# Tuning a helical minibinder against an HMA domain-containing protein

An aspartate sits at the very end of this target's chain, closing a short acidic tail. The target is an HMA domain-containing protein from Bacteroidota, and its binding site combines that tail with an acidic loop and strands bearing both hydrophobic and charged side chains.

Target sequence: MKTVLVFRTSVTTCRKARQVEPMLDSLMGSGESWNFDLEDCDHILRVEAFSLQASVIISSLRQAGYACEELED

The starting minibinder, 77 residues long: SAEELIIRAIRLLKKYMYKFSPELTRRVRRFIEEIRQGLLSLEEIIETLREIVEEVRDVSPELVRKLRERIRELERQ

The two are predicted to dock like this:
Amino acid sequence: MKTVLVFRTSVTTCRKARQVEPMLDSLMGSGESWNFDLEDCDHILRVEAFSLQASVIISSLRQAGYACEELED
Amino acid sequence: SAEELIIRAIRLLKKYMYKFSPELTRRVRRFIEEIRQGLLSLEEIIETLREIVEEVRDVSPELVRKLRERIRELERQ
């Protein structure tokens, strides 16, 4: 039931990640979480989601000024 | 193509990597970088993926299944 959504982003630094943390936290429901992998060349955002849709993450990051594209396996 | 299959295998690793031990994480990052630099043959990539399958056996049954499927597809290239 929980899925892992994976995104390529332009959140390239810890400072940028800290800027978006409050917004990402506000999107998470019960049992949902996020993490950045900034060492990855794609600056990966992972979201463990029960009901949160990838489109909401994409639009929220883009509104904050960052590129965001879902990576599907 | 083999290249597309390799990209998809890398995406699988990136998806599950947050569950890996620090040691396995470092190994996988090095593997991905070697692929990007063109340092590995297809055979070497397949061999390393097989080794990673054994390392993740206790991490995620879904990852093991998907990686084995990708390896089989690569072997047909």

All structures and binding effects described here were predicted by a model, so none should be taken as an experimental result.

The binder's first helix made most of the starting contacts, helped by helices 2 and 4. Each variant was compared with the parent sequence, meaning the best design up to that point.

## M17->E and K66->E

Relative to the parent sequence, the variant with M17->E and K66->E was predicted to bind worse. Binder M17, on helix 1, had grazed target D37 and R46, while K66, on helix 4, had formed a salt bridge with the target's terminal D73. The variant could not be placed confidently. Repulsion between the new E66 and target D73 was plausible, but either substitution could have contributed. Both were dropped.

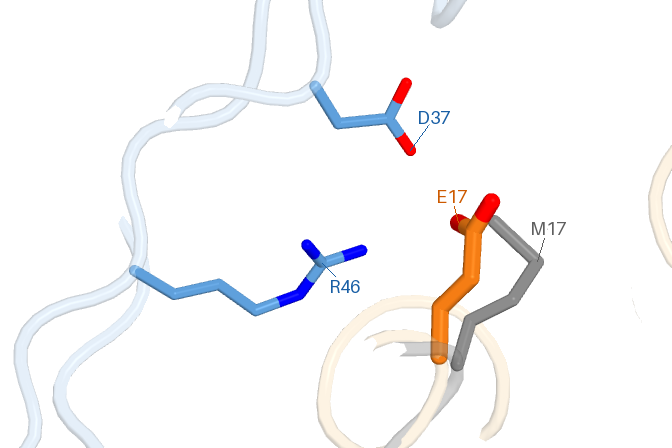
M17->E laid onto the parent's pose, with the old side chain gray, the new one orange, and target D37 and R46 blue. The close-ups each come from a single predicted structure, whose polar contacts are dashed; the text goes by what most predictions agree on, which may be fewer bonds.

## K15->I, R29->G and R36->F

Together, K15->I, R29->G and R36->F decreased predicted binding and were discarded. Binder K15, on helix 1, had rested against target V4 and V6 and paired with D73. On helix 2, R29 had formed salt bridges with target D37 and E39, and R36 had brushed target C41. No reliable pose emerged, perhaps because the binder had lost positive charges facing an acidic surface.

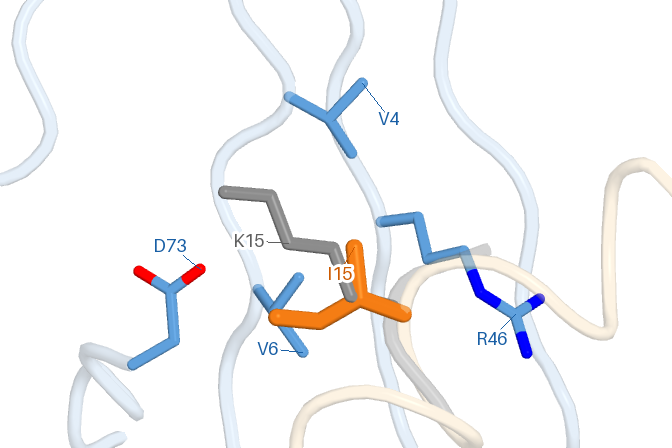
K15->I overlaid on the parent's pose, with target V4, V6, R46 and D73.

## Y18->F

With Y18->F, the modelled association seemed to deteriorate, so tyrosine stayed. Binder Y18, on helix 1, had lain against target V4, R46 and E48 and hydrogen-bonded to E48. Phenylalanine keeps the ring but lacks the hydroxyl. The variant had no dependable pose, suggesting that the starting interface relied on that bond.

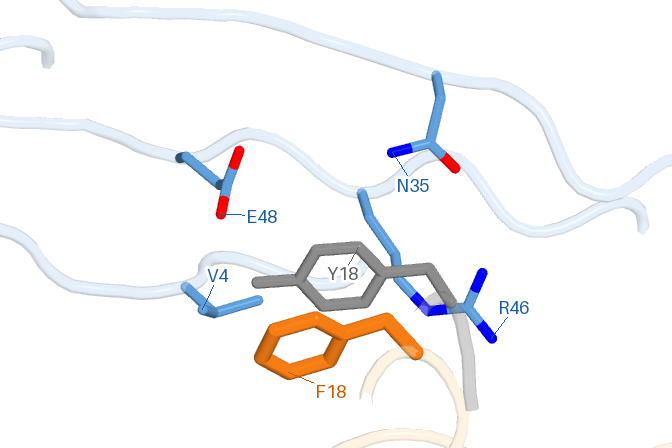
Y18->F beside target V4, N35, R46 and E48.

## M17->Q

After M17->Q, the binder was predicted to hold the target more loosely than the parent sequence did, and methionine was kept. Its light contact with target D37 and R46 did little to explain why the variant's placement became uncertain. Glutamine is similar in length but polar, so hydrophobic character may have mattered here.

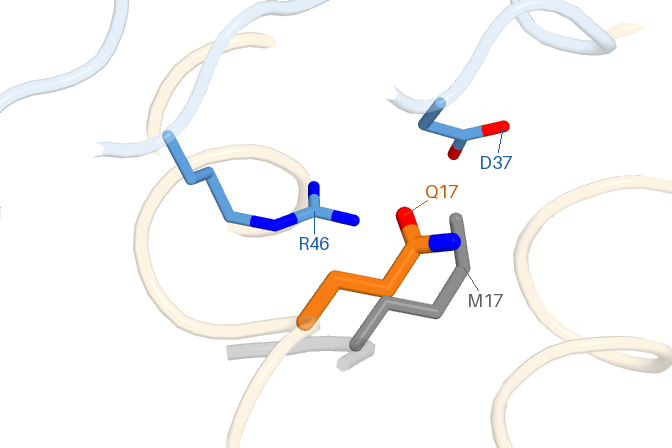
M17->Q near target D37 and R46.

## L12->N, M17->Y and R36->P

Given L12->N, M17->Y and R36->P, the binder was expected to bind worse, and the parent sequence stood. Binder L12, on helix 1, had leaned against target D73, whereas M17 and R36 had only skimmed the target. No clear binding arrangement remained. Lost packing, a bulky new ring or a proline disturbing helix 2 could each have been responsible.

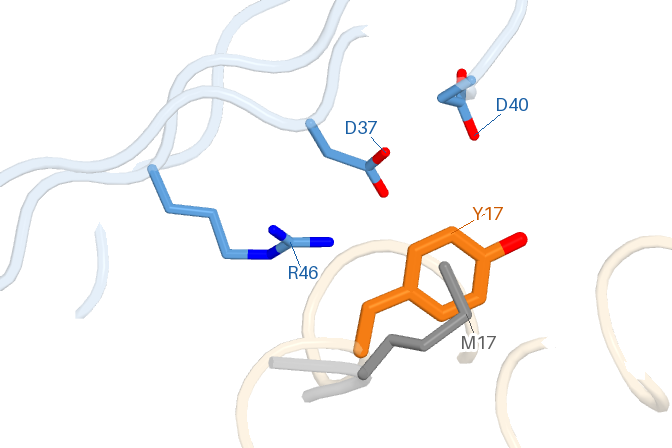
M17->Y with target D37, D40 and R46.

## R11->E and K14->Q

Putting R11->E and K14->Q into helix 1 lowered predicted affinity, and neither was kept. Binder R11 had sat near the target's R8, another positive charge. Binder K14 had nestled against target D40, formed salt bridges with D40 and D42, and shared a backbone hydrogen bond with R46. The variant lacked a trustworthy pose. Losing the lysine's attraction to the acidic loop may have outweighed any relief at position 11.

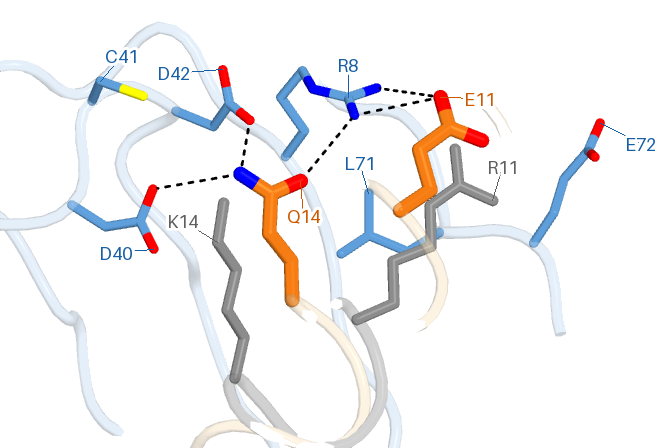
R11->E and K14->Q with target R8, D40, C41, D42, L71 and E72.

## K15->Q

Compared with the parent sequence, K15->Q was predicted to bind worse and was set aside. Lysine combines a greasy stem, which had met target V4 and V6, with a charged tip, which had reached D73. Shorter, neutral glutamine probably served neither role as well, and the variant could not be positioned reliably.

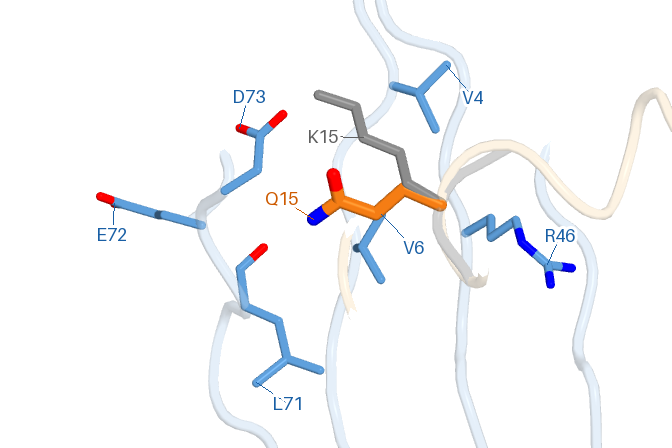
K15->Q laid onto the parent's pose, with target V4, V6, R46, L71, E72 and D73.

## Y18->E

The computed effect of Y18->E was a decrease in binding, leaving the parent sequence unchanged. The substitution removed the ring that had covered target V4, R46 and E48, and put an acid where tyrosine had bonded to acidic E48. Lost packing and repulsion were both plausible, though there was no firm pose to check.

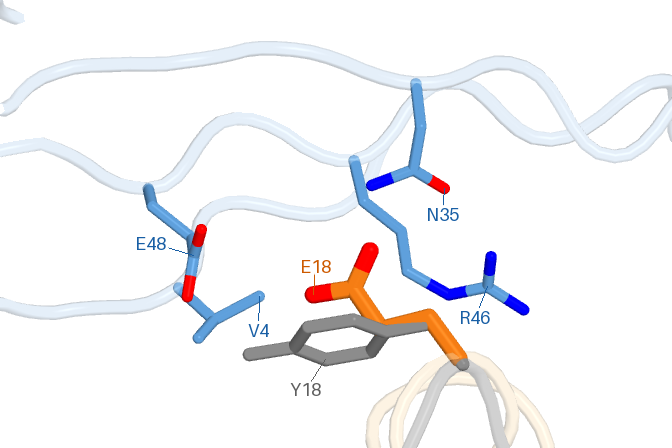
Y18->E overlaid on the parent's pose, with target V4, N35, R46 and E48.

## R11->N

With R11->N, the modelled association improved greatly, and this variant became the parent sequence. Where arginine had faced the like charge of target R8, asparagine tucked against target L71 and hydrogen-bonded to the backbone of E72. A short, neutral amide suits exposed backbone, so the gain probably came from trading repulsion for a bond to the tail.

Other contacts shifted too. Binder R8 now met target D73, binder K14 touched target I44, and binder K15 hydrogen-bonded to the backbone of target V4. Binder K66 lost its salt bridge with target D73.

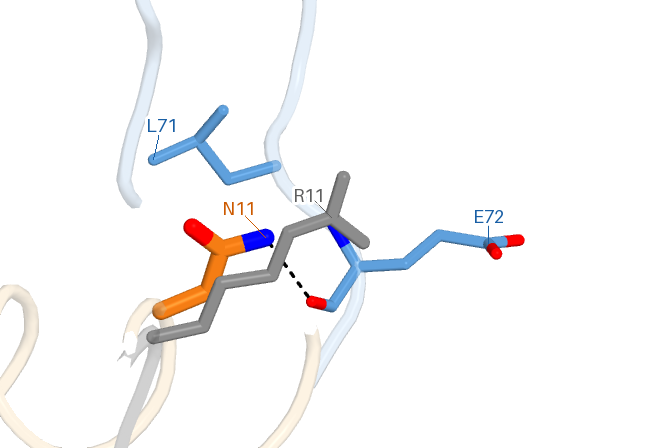
R11->N beside target L71 and E72.

## I7->T, Y18->F and I32->M

After I7->T, Y18->F and I32->M, the binder was predicted to hold on about as tightly as the parent sequence, which was retained. Position 7, on helix 1, had no steady target contact either way, and M32, on helix 2, newly grazed target D40. Binder F18 lay against target V4, R46 and E48 without the hydrogen bond, while binder E4 came near the like-charged target E72. The hydroxyl may have mattered less with N11 present, or the accompanying substitutions may have compensated.

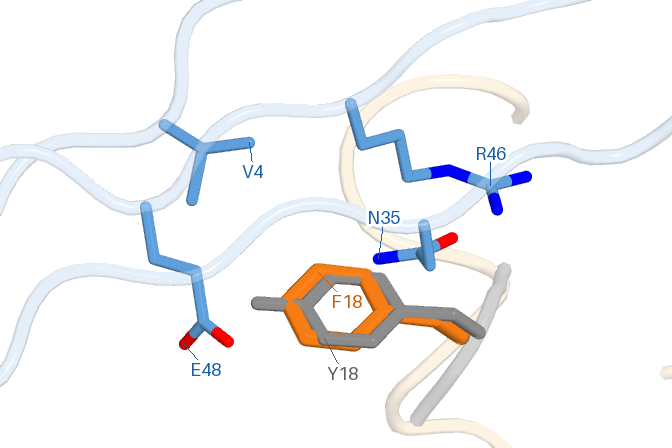
Y18->F among target V4, N35, R46 and E48.

## T25->E and V28->A

Given T25->E and V28->A on helix 2, the binder was expected to bind better, and both entered the parent sequence. Neither original residue had touched the target steadily. A28 still did not, and E25 sat near the like charge of target E39, so the local contacts did not explain the gain. Elsewhere, binder K66 regained its salt bridge with target D73, which may have helped.

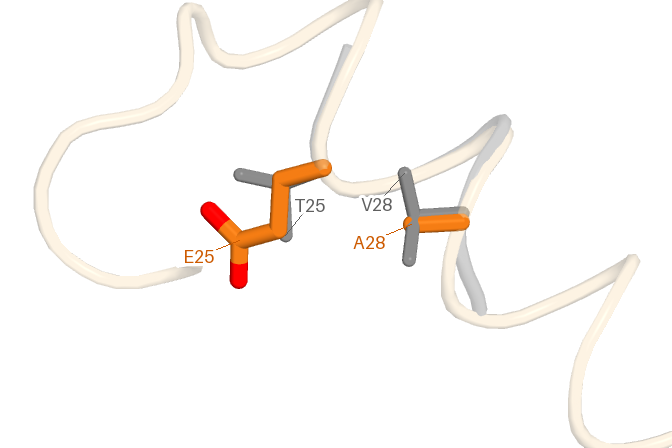
T25->E and V28->A, with no target residue close enough to be drawn.

## R70->L

When R70->L went into helix 4, predicted affinity fell sharply, so arginine stayed. Binder R70 had hydrogen-bonded to the backbone of target D73, which a leucine side chain cannot do. The variant had no convincing pose, suggesting that this long, positive side chain helped secure the end of the target chain.

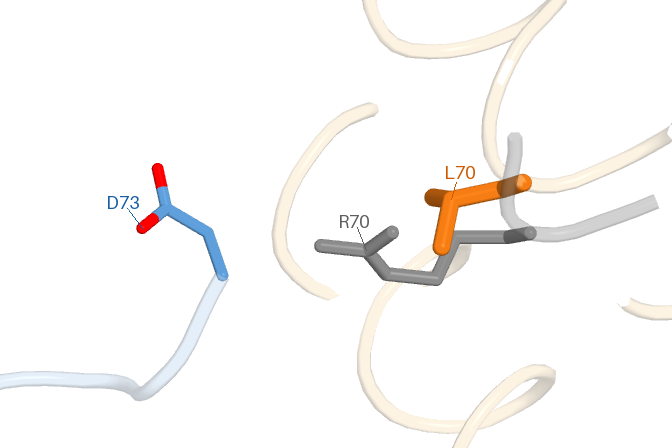
R70->L next to target D73.

## K15->S

Relative to the parent sequence, K15->S was predicted to bind far worse and was rejected. Serine has neither the length to cover target V4 and V6 nor the charge to pair with D73, and the binder's placement became unclear. As with glutamine, the result pointed to a need for lysine's reach, its charge or both.

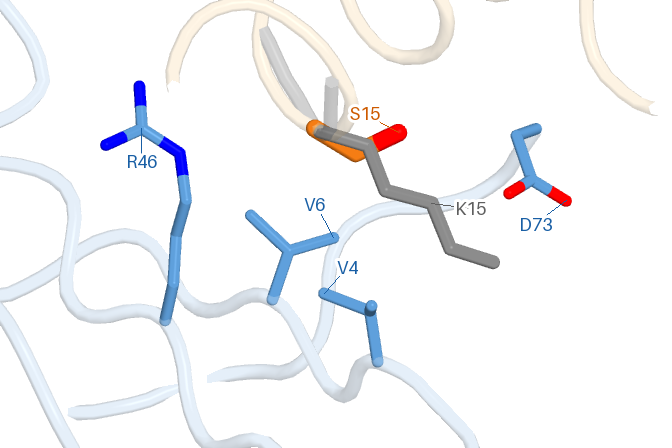
K15->S laid onto the parent's pose, with target V4, V6, R46 and D73.

## I10->V, M17->I and P61->E

The combination of I10->V, M17->I and P61->E increased predicted binding and was carried forward. Positions 10, on helix 1, and 61, on helix 4, made no steady target contact before or after, and I17 brushed target D37 and R46 as methionine had.

The other shifts offered no explanation: binder R29 and E62 approached like charges at target R46 and D73, respectively, and binder K14 lost touch with target I44. The benefit may have arisen within the binder's fold, but no single substitution could be credited.

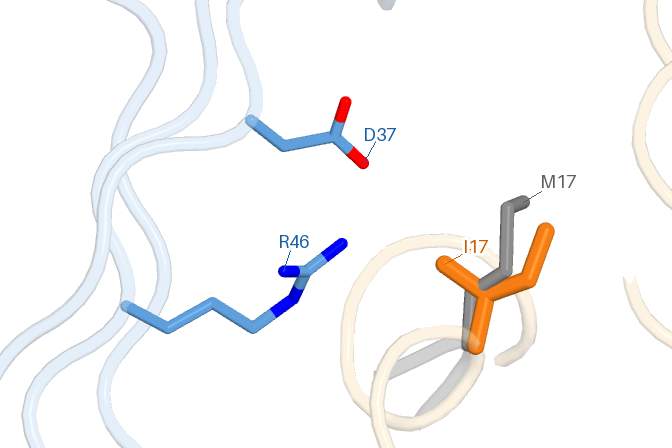
M17->I beside target D37 and R46.

## Y18->F, K19->F and R70->L

With Y18->F, K19->F and R70->L, the modelled association deteriorated severely, and none was kept. Binder Y18 had hydrogen-bonded to target E48, its neighbour K19 had grazed that same residue, and binder R70 had held the backbone of target D73. No reliable complex emerged. R70->L had been very costly alone, making it a likely contributor.

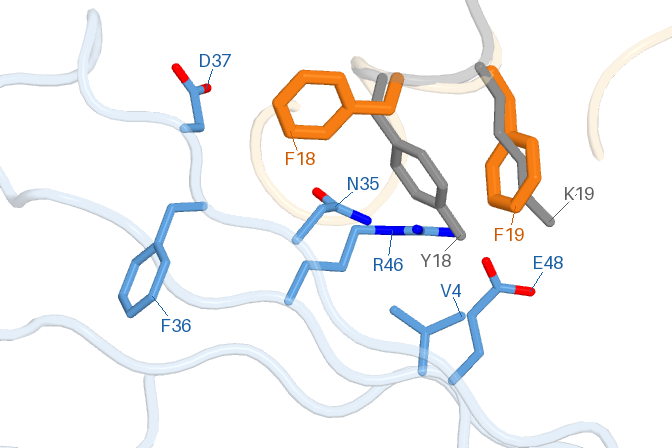
Y18->F and K19->F with target V4, N35, F36, D37, R46 and E48.

## R8->P

Putting R8->P into the binder's first helix lowered predicted affinity, and the parent sequence stood. Proline still rested against target D73, as arginine had, and binder N11 even added contact with target E72. The contacts thus left the decline unexplained, although proline may have strained the helix, and it removed a positive charge near the acidic tail.

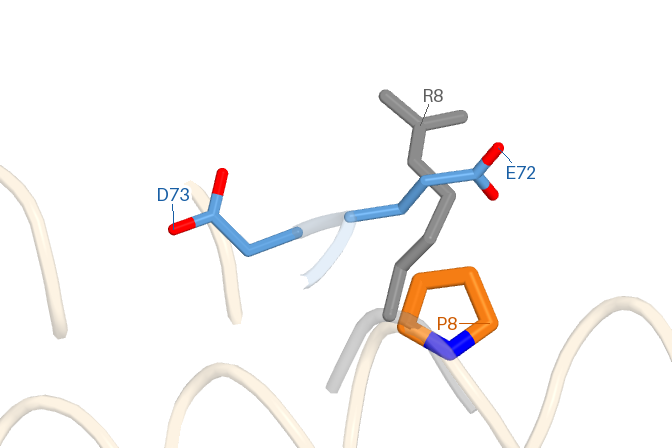
Binder R8->P near target E72 and D73.

## The resulting design

The best design carried I10->V, R11->N, M17->I, T25->E, V28->A and P61->E, and was predicted to bind far better than the start, with a confidently modelled interface.

Its sequence: SAEELIIRAVNLLKKYIYKFSPELERRARRFIEEIRQGLLSLEEIIETLREIVEEVRDVSEELVRKLRERIRELERQ

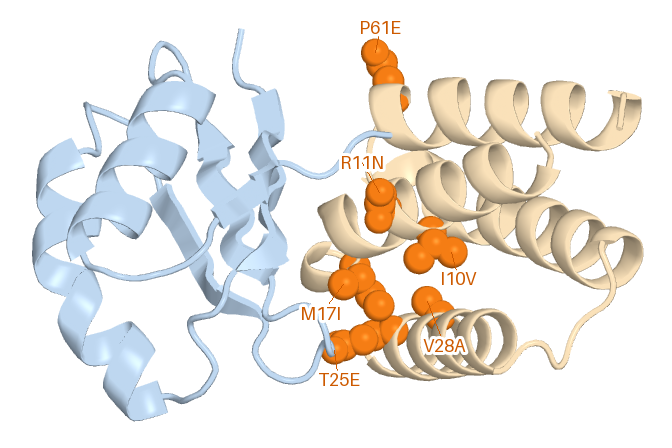
The whole final complex, with the target pale blue, the binder pale orange and side chains that differ from the start as orange spheres.

## What this target wants from a binder

The predictions favored positive side chains facing the target's acidic regions. Binder K14 paired with target D40 and D42, binder R29 with target D37 and E39, and binder K66 with target D73, though none was substituted alone. The evidence was more direct for lysine at binder position 15, spanning target V4, V6 and D73, and arginine at 70, bonding to the backbone of target D73. Binder R8 and L12 also packed against that terminal residue.

At binder position 11, the predictions favored a small, neutral asparagine against target L71 and E72. Position 18 suited an aromatic ring over target R46 and E48, with tyrosine the safer choice, and position 17 appeared to suit methionine or isoleucine.

The changes to avoid, by these predictions, were shortening and neutralizing K15 or R70, putting glutamate at 18 or glutamine at 17, and introducing proline into the contacting helices.